Client: The target is the phenylalanyl-tRNA synthetase subunit alpha from Bacillaceae, and the binder is a minibinder of 80 residues.
Target sequence: MRFEQFGFENMTGDLNRLDSLMSDYGLVRAEQWDYERVSYDRKFELKDGVFYLRVQGYAVEGDVGAHKAVIKLLVPLLGKHYYPHGLEYGEDEHFPSTLVKQCESVLAEIKKELDEFNGL
Starting binder sequence: SKAKELIEILIKKEEERYKKTGDEDYKDVMEFIIKKLIKNSNGISEEQAKNLYGDVDFFAFYLDDEEKELIKEIIELMAQ

Folding the sequences together gives this model.
Amino acid sequence: MRFEQFGFENMTGDLNRLDSLMSDYGLVRAEQWDYERVSYDRKFELKDGVFYLRVQGYAVEGDVGAHKAVIKLLVPLLGKHYYPHGLEYGEDEHFPSTLVKQCESVLAEIKKELDEFNGL
Amino acid sequence: SKAKELIEILIKKEEERYKKTGDEDYKDVMEFIIKKLIKNSNGISEEQAKNLYGDVDFFAFYLDDEEKELIKEIIELMAQ
């Protein structure tokens, strides 16, 4: 599912600041062979399955390999993990309402801090 | 070349879908991919092809089946 209500798609941020901010909320960046792309993921292991809150982005300026990049963020996603195929985000996926509300709360906090970045 | 012709078709598809939907994330993802395809339109190494296929998988949420197949065809042609 998409979380369009927060406005992440209009945000950019310094890579090092984003790494720190996201990690405070349990979203960690997977290492990429291609340093143009970033994904901040938080895993949720529930009785109903394994889910990921995912915030993707890509470098619009700088060099991610040197940890000096400006990242353009994309709309946050919630996906259910299916072994071995990966994440499914579609409307036919059932997401527990308590998980969705937790993700909305986390994203609201992140967005509040992202707004402060743009003020700096 | 055939790859460049297919890139032009992909650009038109992006323009039409963006005009219809107003989806800014779709537009940004497609422009990121298209810029890389244009930059590499004269030929690519096996490593570069693997990277471009990785973009399709990484951004799969934003792409419809037609777009995915068209991008993969372009990559295949550029890797010849």
Consultant: Everything said here about structure and binding is computed, and none of it has been measured.

Client: The starting design is the first running best. What do N51Q and Y62W do together, both in the binder's third helix?

Consultant: The pair ranks about level with the running best, so the starting design stays. The contacts can't say why, because neither the starting design nor this variant is placed against the target with any confidence. In general terms, both replacements are mild: N51Q lengthens a side chain but keeps its amide, and Y62W exchanges one large aromatic for another. That likeness may be why little changes.

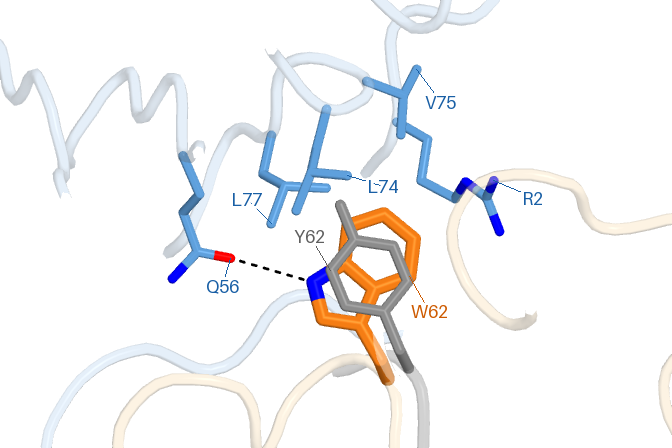
Close-up of Y62W, with the old side chain in gray, the new one in orange and the target's residues, among them L74, V75 and L77, in blue. Here and below, any dashes link polar atoms that lie close in one sampled model; the text goes by what most predictions agree on, which may be fewer bonds.

Client: Next, F61M with Y62E, neighbours on that same third helix, again made in the starting design.

Consultant: This variant ranks worse, and the starting design is kept. Again there is no trustworthy placement to read contacts from. Both positions lose an aromatic ring, and Y62E also brings in a negative charge. Either change could be unwelcome, but the two were made together, so the loss can't be assigned to one of them.

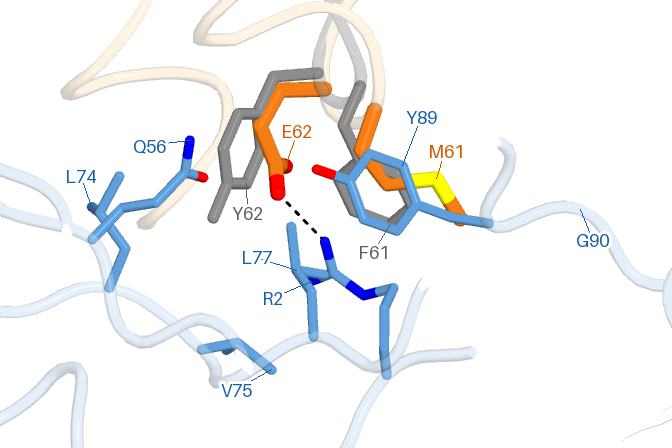
Close-up of F61M and Y62E, with the target's L74, V75, L77 and Y89 among the residues drawn.

Client: What about F58Y with Y62F? One ring gains a hydroxyl and the other gives one up.

Consultant: It is expected to be a weaker binder than the starting design, which remains the running best. The rings themselves survive, so the difference lies in where the hydroxyls sit. Perhaps position 58 prefers a purely nonpolar ring, or position 62 needs its hydroxyl, or both. Without a dependable pose, the predictions don't separate these possibilities.

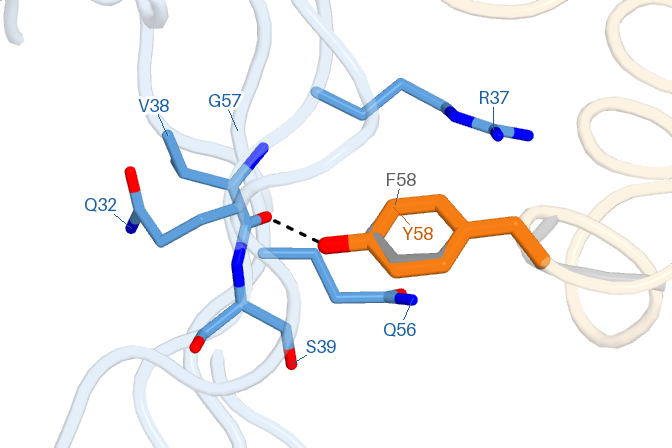
Close-up of F58Y, with the target's R37, V38, S39 and Q56 among the residues drawn.

Client: Now a single replacement in the binder's second helix: D28I, which turns an acidic side chain into a greasy one.

Consultant: D28I ranks worse, and the starting design still leads. Only one residue changes, so the loss belongs to this position. The interface is still unresolved, so no contact can be named as lost. The likeliest reading is that the negative charge of D28 is worth something here, and isoleucine can't supply it.

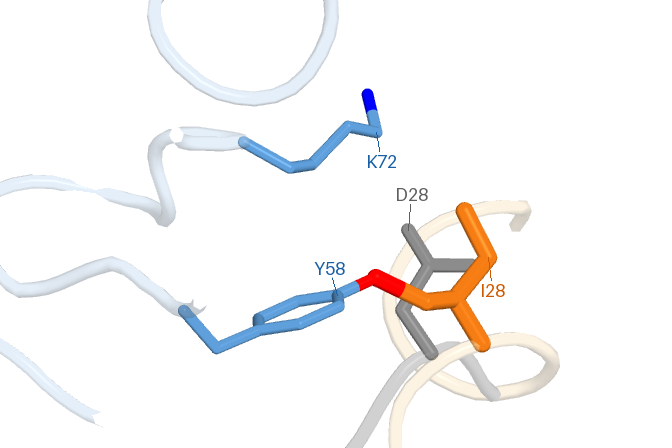
Close-up of D28I, with the target's Y58 and K72.

Client: Then D25S, in the second helix, together with S45N, in a loop.

Consultant: This one ranks far better than the starting design and becomes the running best, so both replacements are carried forward. The binder now has a predicted placement that can be read. In it, the S25 side chain rests against the target's L74 and V75 and hydrogen-bonds to the backbone of V75. N45 has no lasting contact with the target. A small, uncharged side chain probably suits this nonpolar stretch better than an acid does. That points towards D25S, but the two replacements were never tried apart, so S45N may also contribute.

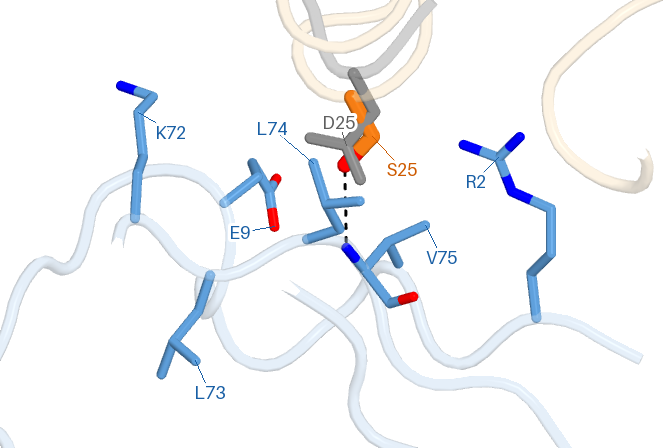
Close-up of D25S, with the target's E9, K72, L74 and V75 among the residues drawn.

Client: Starting from that new running best, what do F58L and F59M do? Both swap an aromatic ring in the third helix for a flexible nonpolar chain.

Consultant: They rank far worse, so the running best is unchanged. Before the change, F58 lies against the target's R37, V38, S39 and Q56, while its backbone hydrogen-bonds to Q56. F59 covers the target's R37, Y58 and L74. With leucine and methionine in their places, the predicted placement is no longer reliable. The new side chains are still nonpolar, so greasiness alone seems not to be enough; the flat rings may matter, notably beside R37. How the loss divides between the two positions is unknown.

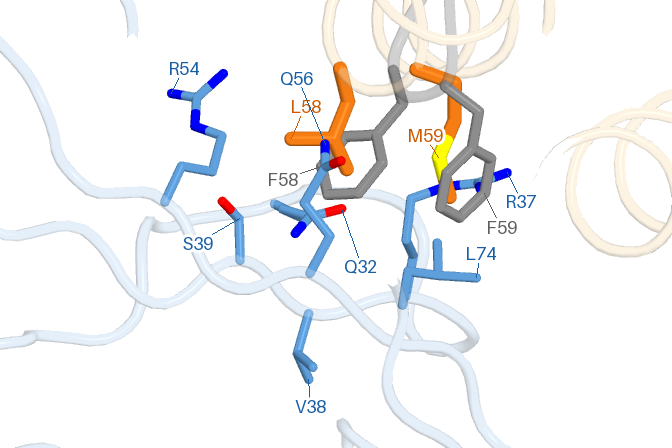
Close-up of F58L and F59M, with the target's R37, V38, S39, Q56 and L74 among the residues drawn.

Client: At the start of that helix, G54Y and D55E. The glycine has no side chain, and the aspartate keeps its charge but grows longer.

Consultant: The pair is predicted to be a far weaker binder, and the running best holds. In the running best, the backbone of G54 hydrogen-bonds to the target's R37, and D55 forms a salt bridge with the same arginine. In the variant, Y54 leans on R37 and E55 keeps the salt bridge, but E55 also comes near the target's E36, and the binder's K36 comes near R37. Those are two pairings of like charge, which may explain part of the loss. The binder's F32 gains contact with R37, while E24 loses its contact with the target's E9. Neither replacement can be blamed alone.

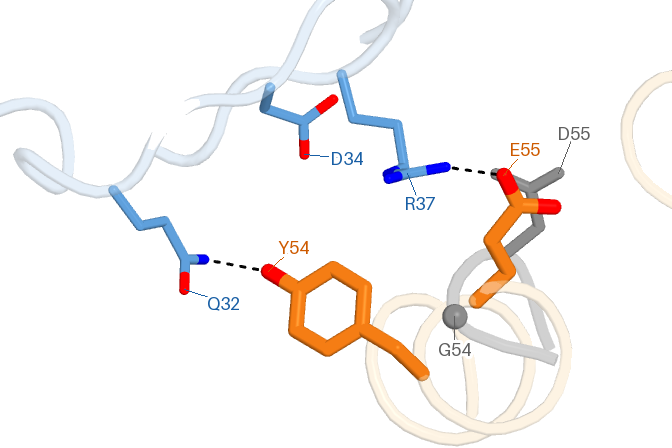
Close-up of G54Y and D55E, with the target's Q32, D34 and R37.

Client: What happens with D28E alone, which keeps the charge and adds length?

Consultant: D28E ranks far worse, and the running best stays. D28 sits against the target's Y58 and K72 and forms a salt bridge with K72. E28 keeps all of that and even adds a hydrogen bond to Y58. The losses are next door: S25 gives up its contact with L74 and its hydrogen bond to the backbone of V75, and E24 no longer touches the target's E9. The longer acid may fit less well and disturb its neighbours, so the right charge at the wrong length is not a safe exchange here.

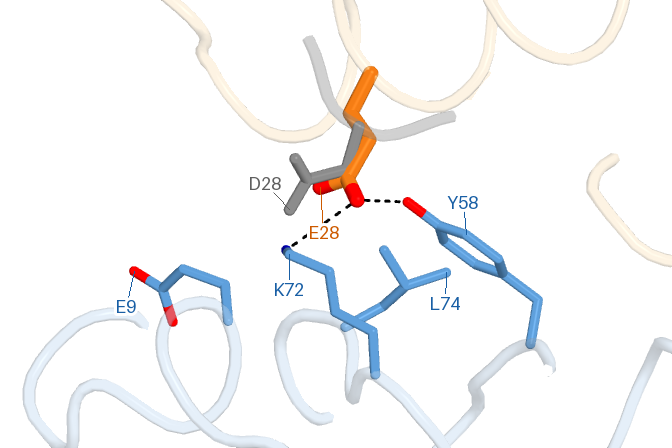
Close-up of D28E, with the target's E9, Y58, K72 and L74.

Client: Consider S25T, a close relative of serine that keeps the hydroxyl and adds a methyl group.

Consultant: It ranks far worse, leaving the running best in place. T25 still touches the target's L74 and V75, but the hydrogen bond that S25 makes to the backbone of V75 is gone. Other contacts go too: E24 with the target's E9, D28 with Y58, and Y62 with L74. Since the hydroxyl is still present, the extra bulk is the likelier problem.

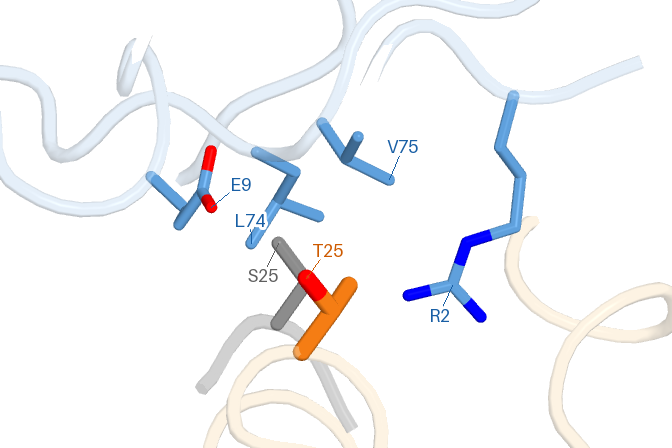
Close-up of S25T, with the target's R2, E9, L74 and V75.

Client: And S25Y, which is much larger but also has a hydroxyl?

Consultant: S25Y is expected to be a weaker binder, and the running best is kept. The tyrosine finds plenty to touch: the target's F8, E9, L74 and V75, with hydrogen bonds to E9, including its backbone. In exchange, the serine's hydrogen bond to the backbone of V75 disappears, D28 loses its contact with K72, and the backbone of G54 no longer hydrogen-bonds to R37. E24 also leaves E9, and the binder's K36 comes close to R37, like charge near like. The bulky ring probably earns its contacts at the expense of the surrounding ones.

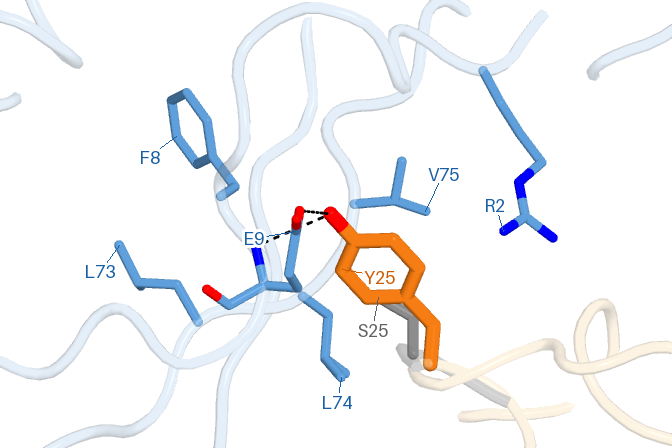
Close-up of S25Y, with the target's F8, E9, L74 and V75 among the residues drawn.

Client: Back to position 62, this time alone: Y62S, which removes the ring but keeps a hydroxyl.

Consultant: The variant ranks far worse, so Y62 stays. In the running best, its ring lies against the target's L74 and L77, and its side chain hydrogen-bonds to the backbone of V75. With S62 the predicted placement is no longer dependable. Serine can still hydrogen-bond but is too small to offer the same nonpolar surface, which probably explains much of the loss.

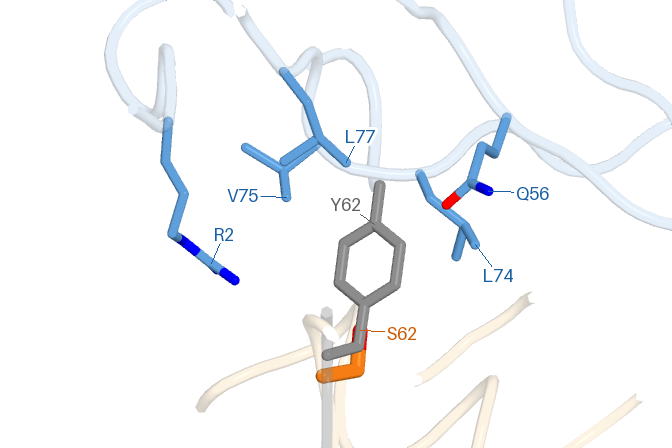
Close-up of Y62S, with the target's L74, V75 and L77 among the residues drawn.

Client: What do D28E and K36M do as a pair in the second helix?

Consultant: They rank far worse, and the running best is untouched. D28 pairs with the target's K72, and the binder's K36 forms a salt bridge with the target's E36. Methionine has no charge to offer E36, so that pairing can't survive. No reliable pose remains to show the rest. D28E ranks far worse on its own, however, so the share owed to K36M is unknown.

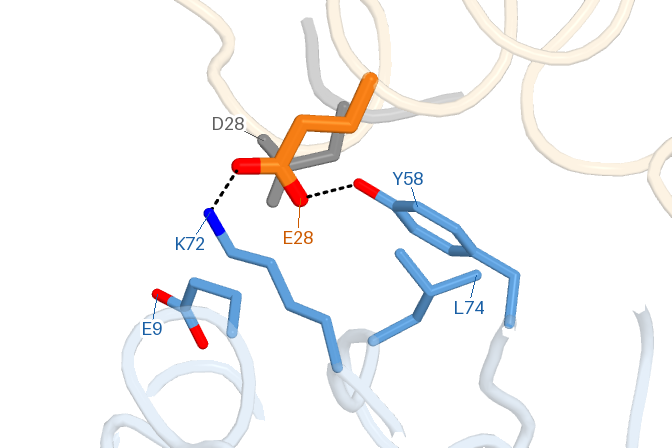
Close-up of D28E, with the target's E9, Y58, K72 and L74.

Client: Then S25W with D28Y, two large aromatics on the second helix.

Consultant: This variant, too, is predicted to bind far more weakly, and the running best stands. The running best has the small S25 at the target's L74 and V75, and the acidic D28 at Y58 and K72. The variant has no placement worth trusting. Tryptophan is far bulkier than serine, and tyrosine lacks the charge that pairs with K72; either could do harm, and the pair doesn't tell them apart.

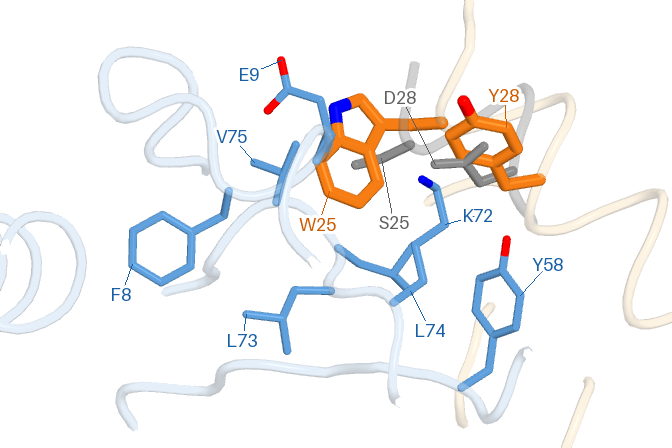
Close-up of S25W and D28Y, with the target's E9, Y58, K72, L74 and V75 among the residues drawn.

Client: How does D28M fare when combined with Y62S?

Consultant: It ranks far worse, with no change to the running best. Methionine gives up the salt bridge to the target's K72, and serine gives up the ring beside L74 and L77. The placement is again unreliable. Y62S alone already ranks far worse, so this result adds little about D28M itself.

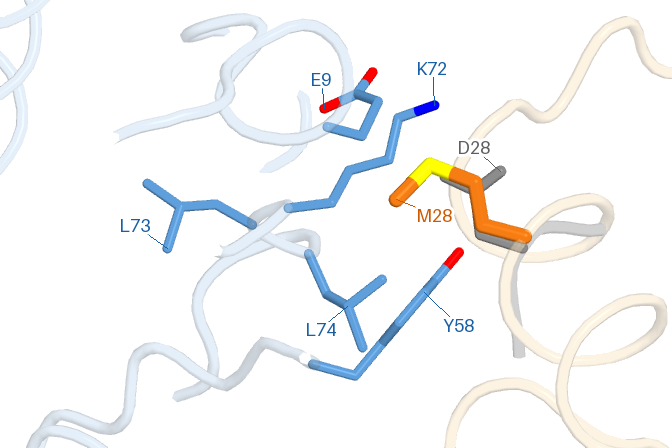
Close-up of D28M, with the target's E9, Y58, K72 and L74 among the residues drawn.

Client: Now F61A, which trims a large ring in the third helix down to a methyl group.

Consultant: F61A ranks far better and becomes the new running best, so A61 is carried forward. F61 touches the target's L77 and Y89, and A61 still touches both. The binder's F59 also gains contact with the target's G57. These shifts are small beside the size of the gain, so the contacts don't fully explain it. A smaller side chain may simply fit better at this spot.

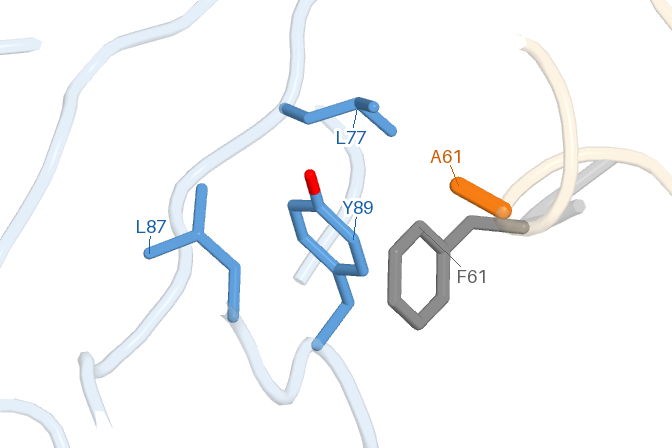
Close-up of F61A, with the target's L77, L87 and Y89.

Client: With A61 in place, what about I11K and K13R in the first helix?

Consultant: The result is roughly a tie, and the running best is retained. Neither position has a lasting contact with the target before or after the change. That fits the flat outcome, even though I11K swaps a nonpolar side chain for a charged one.

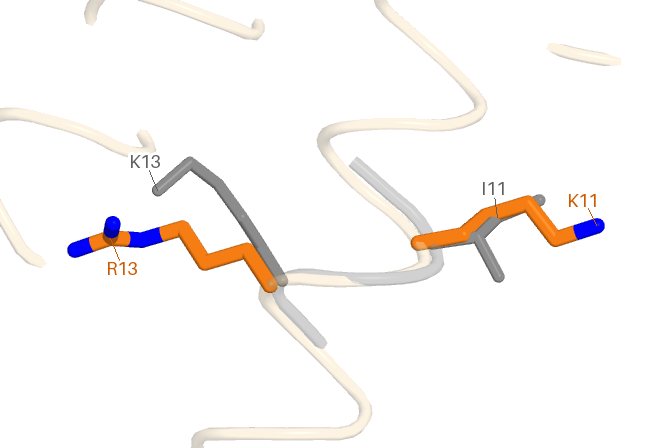
Close-up of I11K and K13R, with no target residue close enough to be drawn.

Client: And I38L in the second helix with A60S in the third?

Consultant: No real difference in rank, so the running best remains as it was. Both replacements are small, and neither residue holds on to the target in either version. Being on an interface helix doesn't by itself make a residue part of the interface.

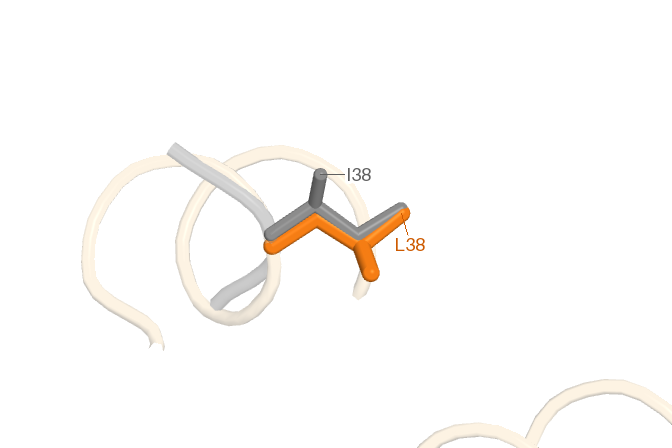
Close-up of I38L, with no target residue close enough to be drawn.

Client: Which design is the overall best, then?

Consultant: It is the one carrying D25S, S45N and F61A, and it ranks far better than the starting design, with a confident predicted interface.
Final binder sequence: SKAKELIEILIKKEEERYKKTGDESYKDVMEFIIKKLIKNSNGINEEQAKNLYGDVDFFAAYLDDEEKELIKEIIELMAQ

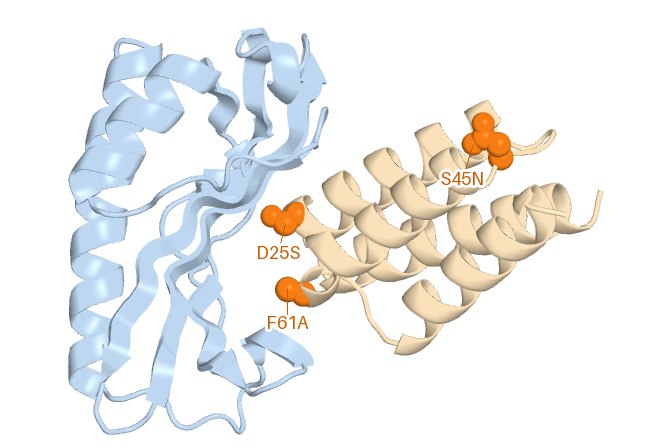
The whole final complex, with the target in pale blue, the binder in pale orange and the side chains that differ from the start as orange spheres.

Client: What does this target want from a binder?

Consultant: The predictions favor a binder whose second and third helices carry the interface, with a different kind of side chain for each patch.

At the target's L74 and V75, they favor a small polar residue at position 25. Serine touches both and hydrogen-bonds to the backbone of V75. Threonine and tyrosine each rank lower there, and tryptophan does so alongside D28Y, so added bulk is best avoided.

At the target's K72, they favor an acid of the right length at position 28. Aspartate outranks both glutamate and isoleucine in single replacements. Opposite charges also meet at the binder's D23 with the target's R2, K36 with E36, and D55 with R37, though no variant isolates any of these three.

Around the target's R37 and Q56, phenylalanines at 58 and 59 look valuable. Losing both rings is predicted to be costly, though their separate worth is unknown. The backbones of N51 and G54 also hydrogen-bond to R37. Here the thing to avoid is like charge: an acid drifting towards E36, or a lysine towards R37.

At the target's L74 and L77, tyrosine at position 62 offers both a ring and a hydrogen bond to the backbone of V75. Serine is a poor substitute. Tryptophan made little difference alongside N51Q, but that was before the pose could be trusted, so it remains an open question. Next to it, position 61 favors small alanine over phenylalanine, beside L77 and Y89.

Positions 11, 13, 38 and 60 appear tolerant of the modest changes tried, and offer little leverage on binding. The broader lesson is that a new contact is worth having only if its neighbours keep theirs: E28 and Y25 both gain interactions, and both rank lower.